Biochemist: The site on this bromodomain-containing protein from Diphyllobothriidae pairs greasy loop residues with a helix rich in arginine. How does a small binder cover the first while satisfying the charges of the second?

Target: MNDSVSSLAARLRPVLEAVKAHKLAGPFLRPVTAAEAPGYFSLIVFPIDLRTMTERLKNRYYVQKELFIADMRRMFHNCRTYNLPESDLYKNVSTIETFFIRKMKEAGLWDG

Starting minibinder: QLERRIRVPAELRERARAVLREAQAQGLSAAEFIEYGESLPDPDDELVQVAQEIKRQAFDEFIAQNPGADYEEFERDLARRR

Folding the sequences together gives this model.
């Protein structure tokens, strides 16, 4: 058994839960649907959300921390691509991104 | 509902076609190239942007050929072709 993947999951879980509990996390908690955002999939064709990431964590998909960071970065990038720069959601993603990075640093998982 | 007002540049569409033709000449299908691009970790990577454009075009073509289909159906169809 590869305990390093289970150990990584245990370290990532508090970070993921903290992001999910963030007051601005609501729009990211579940997959975007076409009904909620008409035209979304005409522009965003690599979707990702916090529920999908929760399932990936449970399923040991995150064999390296870089995969977890990549999913978060894609989530933030999708938000900035779909939403107008003047919108609250576009601005809010920078706040969540800063919070995410802080939590990764606190967990000893950020190489910057 | 927020509407996207920024259009994909024509340059990206033309470059995506050229990149796909080159990949296909080397034996990669469009589905395989899209999977490769999606696996790359940096969303600002040029190859990710190209792969996204190719996937957008594939989705548009799928919907034109399958009226009433949705994105989830397209994803399943694309996965079968890889």
């Amino acid at each position: 058994m590869n305990d390093s993947v289970s150990s990584l999951a245990a370290r990532l879980r508090p970070v993921l839960e903290a992001v999910k509990a963030h007051k601005l996390a609501g729009p990211f908690l579940r997959p975007v649907t076409a009904a909620e955002a008409p035209g979304y999939f005409s522009l965003i064709v690599f979707p990702i959300d916090l529920r999908t990431m929760t399932e990936r964590l449970k399923n040991r998909y995150y064999v390296q921390k870089e995969l977890f960071i990549a999913d978060m970065r894609r989530m933030f990038h999708n938000c900035r691509t779909y939403n107008l720069p003047e919108s609250d959601l576009y601005k809010n993603v920078s706040t969540i991104e800063t919070f995410f990075i802080r939590k990764m640093k606190e967990a000893g998982l950020w190489d910057g | 509902q927020l509407e996207r007002r920024i259009r994909v540049p024509a340059e990206l569409r033309e470059r995506a076609r050229a990149v796909l033709r080159e990949a296909q000449a080397q034996g990669l299908s469009a589905a395989e190239f899209i999977e490769y691009g999606e696996s790359l970790p940096d969303p600002d990577d040029e190859l990710v942007q190209v792969a996204q454009e190719i996937k957008r075009q594939a989705f548009d073509e799928f919907i034109a050929q399958n009226p009433g289909a949705d994105y989830e159906e397209f994803e399943r169809d694309l996965a079968r072709r890889r």

Structural biologist: Structures and outcomes here all come from prediction, with no binding measured. At the start, the binder's second and third helices surround target Phe46, its third and fourth reach target Val45, and a loop runs past target Arg73, Arg74 and His77.

Biochemist: Is mutating the binder with Leu2Ile, Lys55Arg and Tyr71Trp predicted to be neutral?

Structural biologist: No, very detrimental, with no reliable pose. Leu2 made a backbone hydrogen bond to target Tyr82. Lys55 and Tyr71 hydrogen-bonded to the backbone of target Val45 and packed around it. Any of these mutations could be responsible.

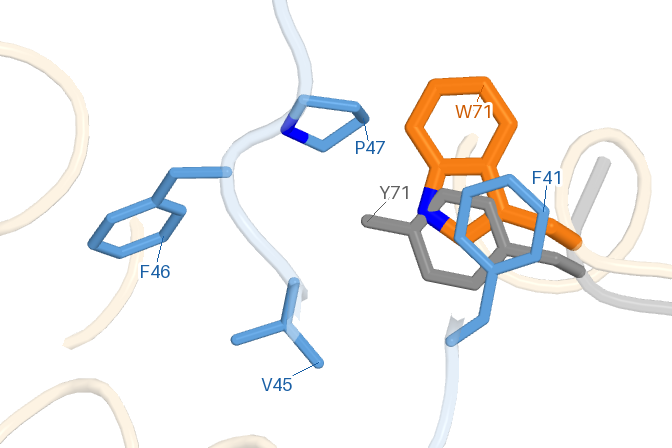
Tyr71Trp overlaid on the earlier pose near target Phe41, Val45 and Pro47, with the old side chain gray, the new orange and target residues blue. Throughout, dashed lines are the polar contacts of just the one model drawn; the text follows the consensus of the predictions, so the two can differ.

Biochemist: Are Gln24Glu, Pro43Asp and Asp60Gln together a predicted improvement?

Structural biologist: Yes, and this becomes the working design. Binder loop residue Pro43 rested on target Arg73 and His77. Asp43 touches His77 and forms a salt bridge with target Arg74, while binder Asp42 loses its bridge to Arg73. Positions 24 and 60 make no lasting target contact, so the new charge pair is the likeliest cause, though it is not isolated.

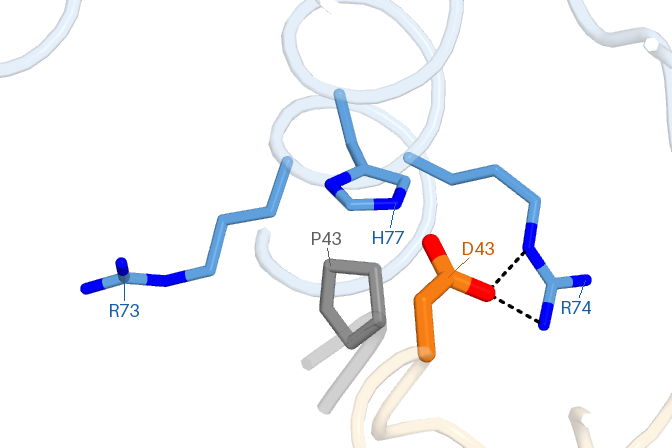
Pro43Asp beside target Arg73, Arg74 and His77.

Biochemist: How does Arg56Ile affect the computed favourability of binding?

Structural biologist: It drops sharply, and the pose becomes uncertain. From the third helix, Arg56 lay against target Val45 and hydrogen-bonded to the backbone of target Leu43. Isoleucine probably lacks the reach, and has no side-chain donor.

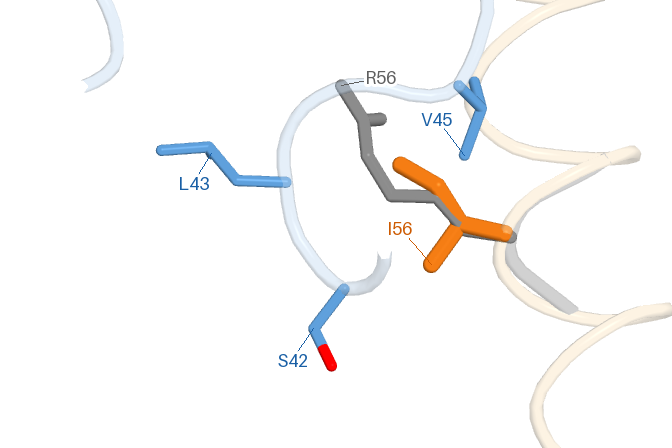
Arg56Ile overlaid on the earlier pose near target Ser42, Leu43 and Val45.

Biochemist: Is Gln52Thr expected to be neutral?

Structural biologist: No, strongly detrimental. Gln52, on the same helix, lay across target Val45 and Phe46, and the variant finds no dependable placement. Threonine may be too short to cover them.

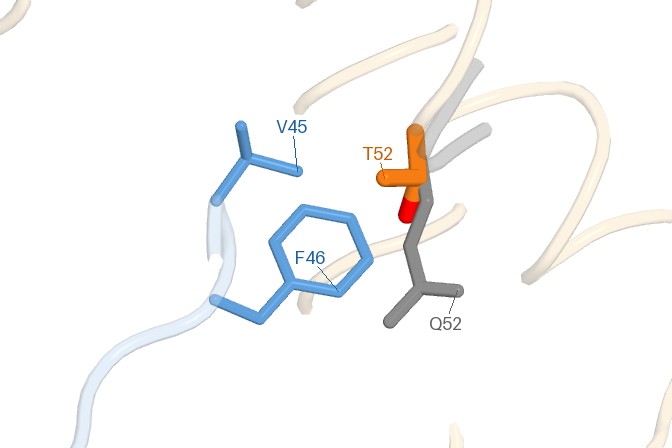
Gln52Thr overlaid on the earlier pose beside target Val45 and Phe46.

Biochemist: Does Gln52Leu improve on the working design in the prediction?

Structural biologist: No, it is a large step backward, again without a credible pose. Greasiness alone seems insufficient against target Val45 and Phe46. Both replacements are shorter than glutamine and branch earlier, so shape may matter.

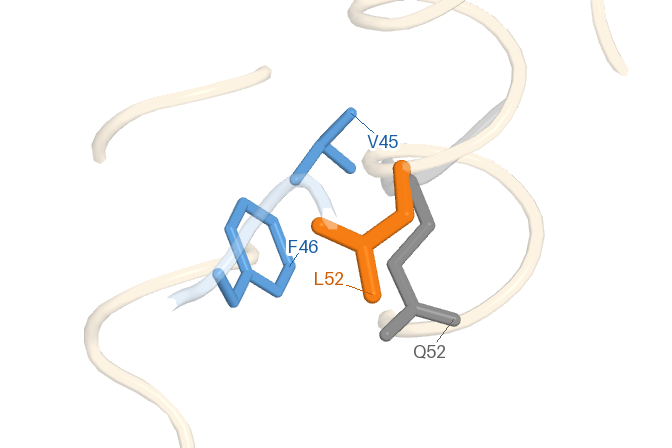
Gln52Leu overlaid on the earlier pose beside target Val45 and Phe46.

Biochemist: What does Ile34Arg do to predicted binding?

Structural biologist: It weakens greatly, leaving no trustworthy pose. Ile34, in the second helix, pressed on target Phe46. Arginine presumably brings too much length and charge to that nonpolar contact.

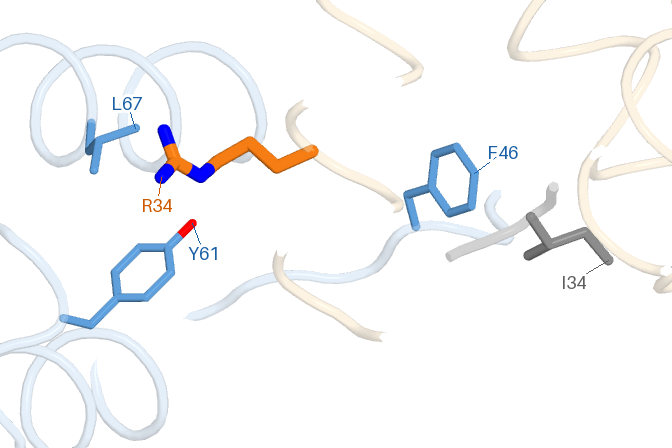
Ile34Arg overlaid on the earlier pose near target Phe46, Tyr61 and Leu67.

Biochemist: Is Leu28Ile computed to be neutral?

Structural biologist: No, it's beneficial, and joins the working design. Neither side chain at this loop position steadily touches the target, so contacts don't explain the gain.

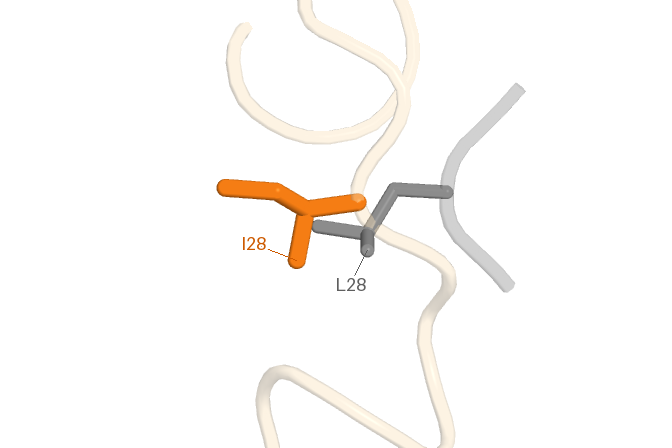
Leu28Ile, with no target residue near enough to draw.

Biochemist: Are Arg5His, Asp44Arg and Tyr71Phe a predicted improvement?

Structural biologist: No, far worse, and the pose moves. His5 loses arginine's packing on target Leu43, and Arg44 loses aspartate's faint touch on target His77. Phe71, lacking the hydroxyl, leaves target Phe41, Val45 and Pro47 for Gly39 and Leu43. The salt bridge and backbone hydrogen bonds to target Arg74 also vanish. The blame can't be divided.

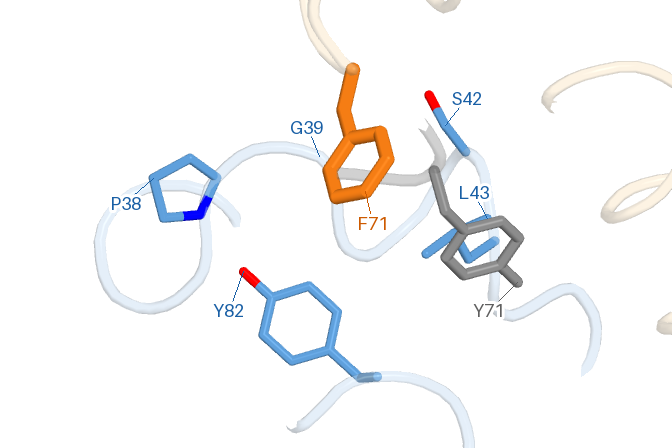
Tyr71Phe, with the old binder overlaid on the new pose, near target Gly39, Leu43 and Tyr82.

Biochemist: How does modelled binding respond to Ala51Arg?

Structural biologist: It falls steeply, with no convincing pose. Ala51's methyl group sat against target Phe46 from the third helix, and there is probably no room for arginine.

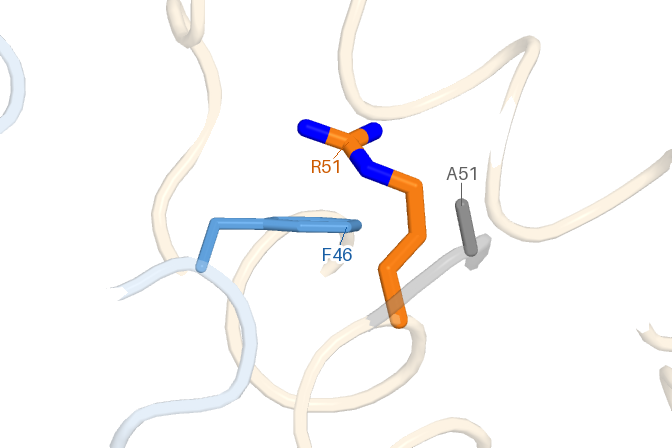
Ala51Arg beside target Phe46.

Biochemist: Are Glu3Asp, Gly37Tyr and Leu40Val neutral in the prediction?

Structural biologist: No, very detrimental. Asp3 loses glutamate's marginal contact with target Tyr82, and Tyr37, like glycine, only grazes target Phe46 and Arg74. Val40 keeps the backbone hydrogen bond to Arg74. Binder Arg4 gains one to the backbone of target Asn83, but binder Val48 and Ala51 come off Phe46, which may be the larger cost.

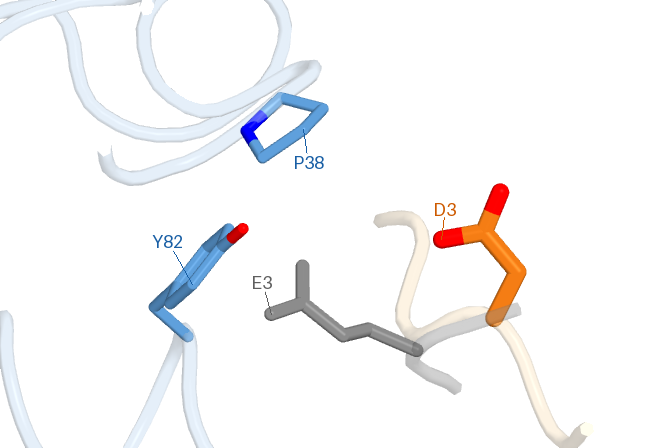
Glu3Asp near target Pro38 and Tyr82.

Biochemist: Should we expect Glu3Met, Ala51Phe and Arg56Trp to improve on the working design?

Structural biologist: No, they are predicted to be much worse, and no pose is secure. Glu3 only brushed target Tyr82. Phe51 may crowd target Phe46, and Trp56 is unlikely to reproduce arginine's bond to the backbone of target Leu43. Both positions also suffered when mutated alone.

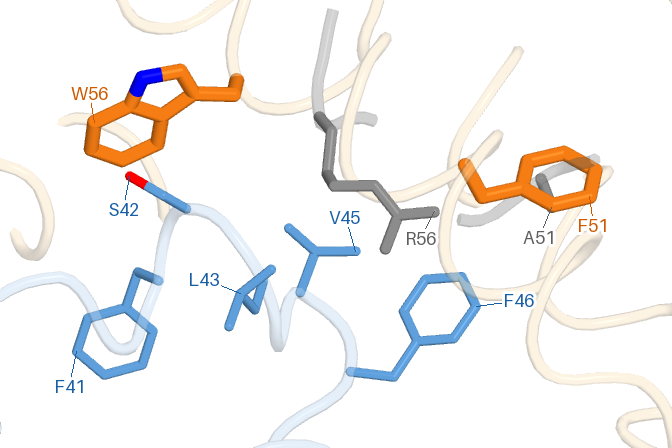
Arg56Trp and Ala51Phe overlaid on the earlier pose near target Leu43, Val45 and Phe46.

Biochemist: How does the reversion Asp43Pro affect computed binding?

Structural biologist: It goes down, and the pose shifts. Proline still touches target His77 but loses the packing and salt bridge with target Arg74. This isolates binder position 43, and suggests that its carboxylate contributed to the earlier gain.

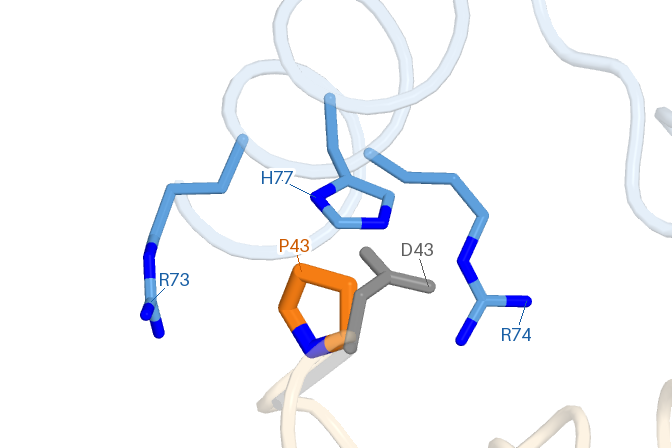
Asp43Pro beside target Arg73, Arg74 and His77.

Biochemist: Are Glu3Met, Arg5Leu and Val48Leu predicted to be neutral?

Structural biologist: No, severely detrimental, with the placement unresolved. Glu3 skimmed target Tyr82, Arg5 lay on target Leu43, and Val48 met target Phe46. Leucine could overfill that last contact, but the effects aren't separable.

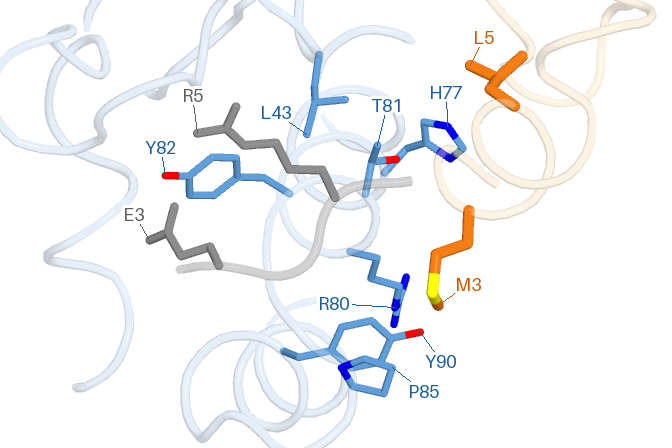
Arg5Leu and Glu3Met overlaid on the earlier pose near target Leu43 and Tyr82.

Biochemist: Do Leu40Tyr, Asp43Glu and Ala51Lys improve the prediction?

Structural biologist: No, they set it far back and yield no reliable pose. Leu40 and Asp43 held target Arg74, and Ala51 touched target Phe46. Lysine at 51 is suspect, given arginine's result there, so this says little about glutamate at 43.

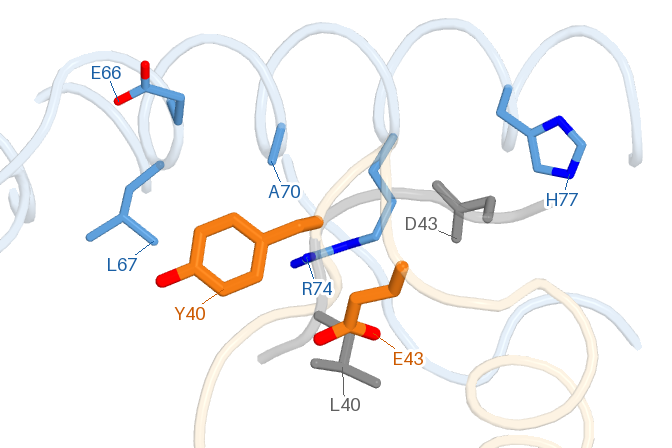
Leu40Tyr and Asp43Glu near target Ala70, Arg74 and His77.

Biochemist: What happens to expected binding with Leu40Asn?

Structural biologist: It drops greatly. The backbone hydrogen bond to target Arg74 survives, yet binder Val48 and Ala51 leave target Phe46, as in the design containing Leu40Val. I infer that leucine's side chain supports the binder's own shape around that ring.

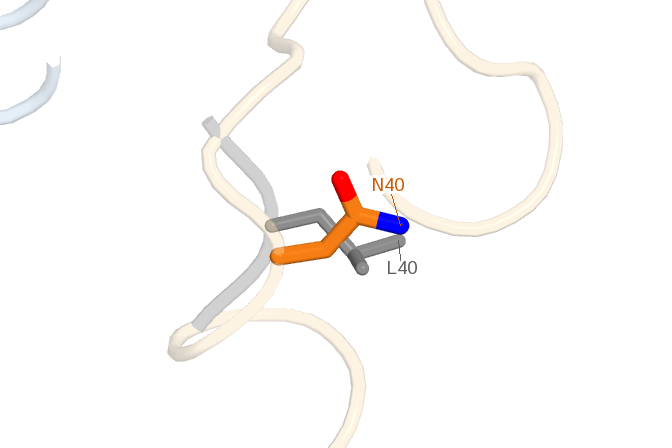
Leu40Asn, with no target residue within drawing range.

Biochemist: Are Asp43Gln, Asp44Gln and Gln52Met computed to be neutral?

Structural biologist: No, strongly detrimental. Gln43 trades the salt bridge with target Arg74 for a hydrogen bond, and positions 43 and 44 both lose touch with target His77. Unbranched Met52 still covers target Val45 and Phe46. The lost charge pair is a plausible cause, though unproven.

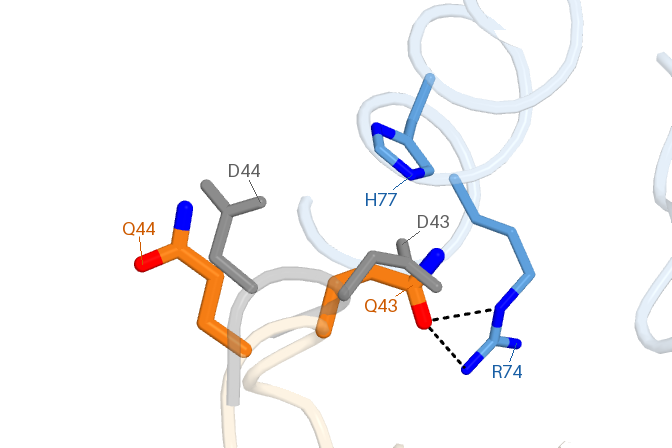
Asp43Gln and Asp44Gln near target Arg74 and His77.

Biochemist: Are Glu3Ala, Arg5Asn and Tyr71Trp a predicted improvement?

Structural biologist: Yes, and they are carried forward. Ala3 settles onto target Tyr82, which glutamate scarcely reached, and binder Leu2 gains packing on target Leu84. Asn5 gives up the contact with target Leu43. Trp71 still covers target Phe41, Val45 and Pro47, without tyrosine's hydrogen bond. No single mutation can take credit, but tryptophan is tolerated here, so the first design's trouble may have come from Leu2Ile or Lys55Arg.

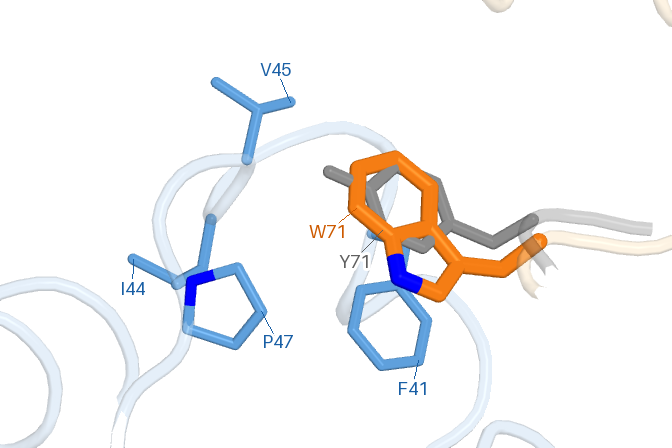
Tyr71Trp near target Phe41, Val45 and Pro47.

Biochemist: Which design is best overall?

Structural biologist: That one, predicted to be far better than the start, with a confident interface. It carries Glu3Ala, Arg5Asn, Gln24Glu, Leu28Ile, Pro43Asp, Asp60Gln and Tyr71Trp.

Final sequence: QLARNIRVPAELRERARAVLREAEAQGISAAEFIEYGESLPDDDDELVQVAQEIKRQAFQEFIAQNPGADWEEFERDLARRR

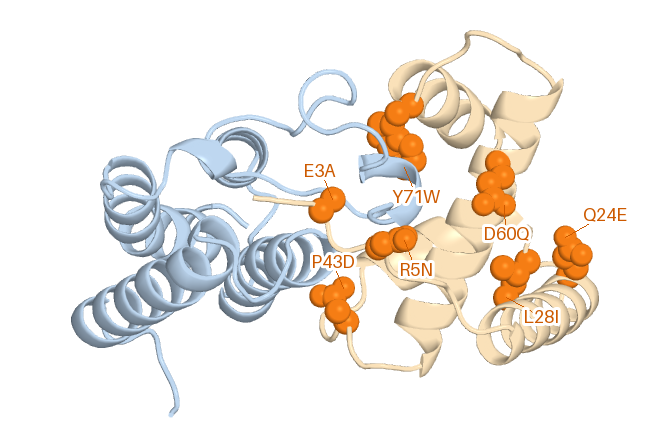
The whole final complex, with the target pale blue, the binder pale orange and side chains that differ from the start as orange spheres.

Biochemist: So what does this target want from a binder?

Structural biologist: The predictions favor a close fit around target Phe46 and Val45, with compact nonpolar Ile34, Val48 and Ala51 beside the longer Gln52 and Lys55. Lys55 and Arg56 also donate hydrogen bonds to the target's backbone, while binder Phe59 and Trp71 lay aromatic rings on target Phe41.

At target Arg74, they favor an aspartate at binder position 43 and backbone hydrogen bonds from Glu38 and Leu40, with leucine apparently bracing the fold. The binder's N-terminus lies along target Tyr82 and Leu84, pairing backbone with backbone and accommodating a small residue at 3.

They argue against arginine at binder positions 34 or 51, shorter branched side chains at 52 or 56, replacing Leu40 with a small polar residue, and giving up the charge at 43.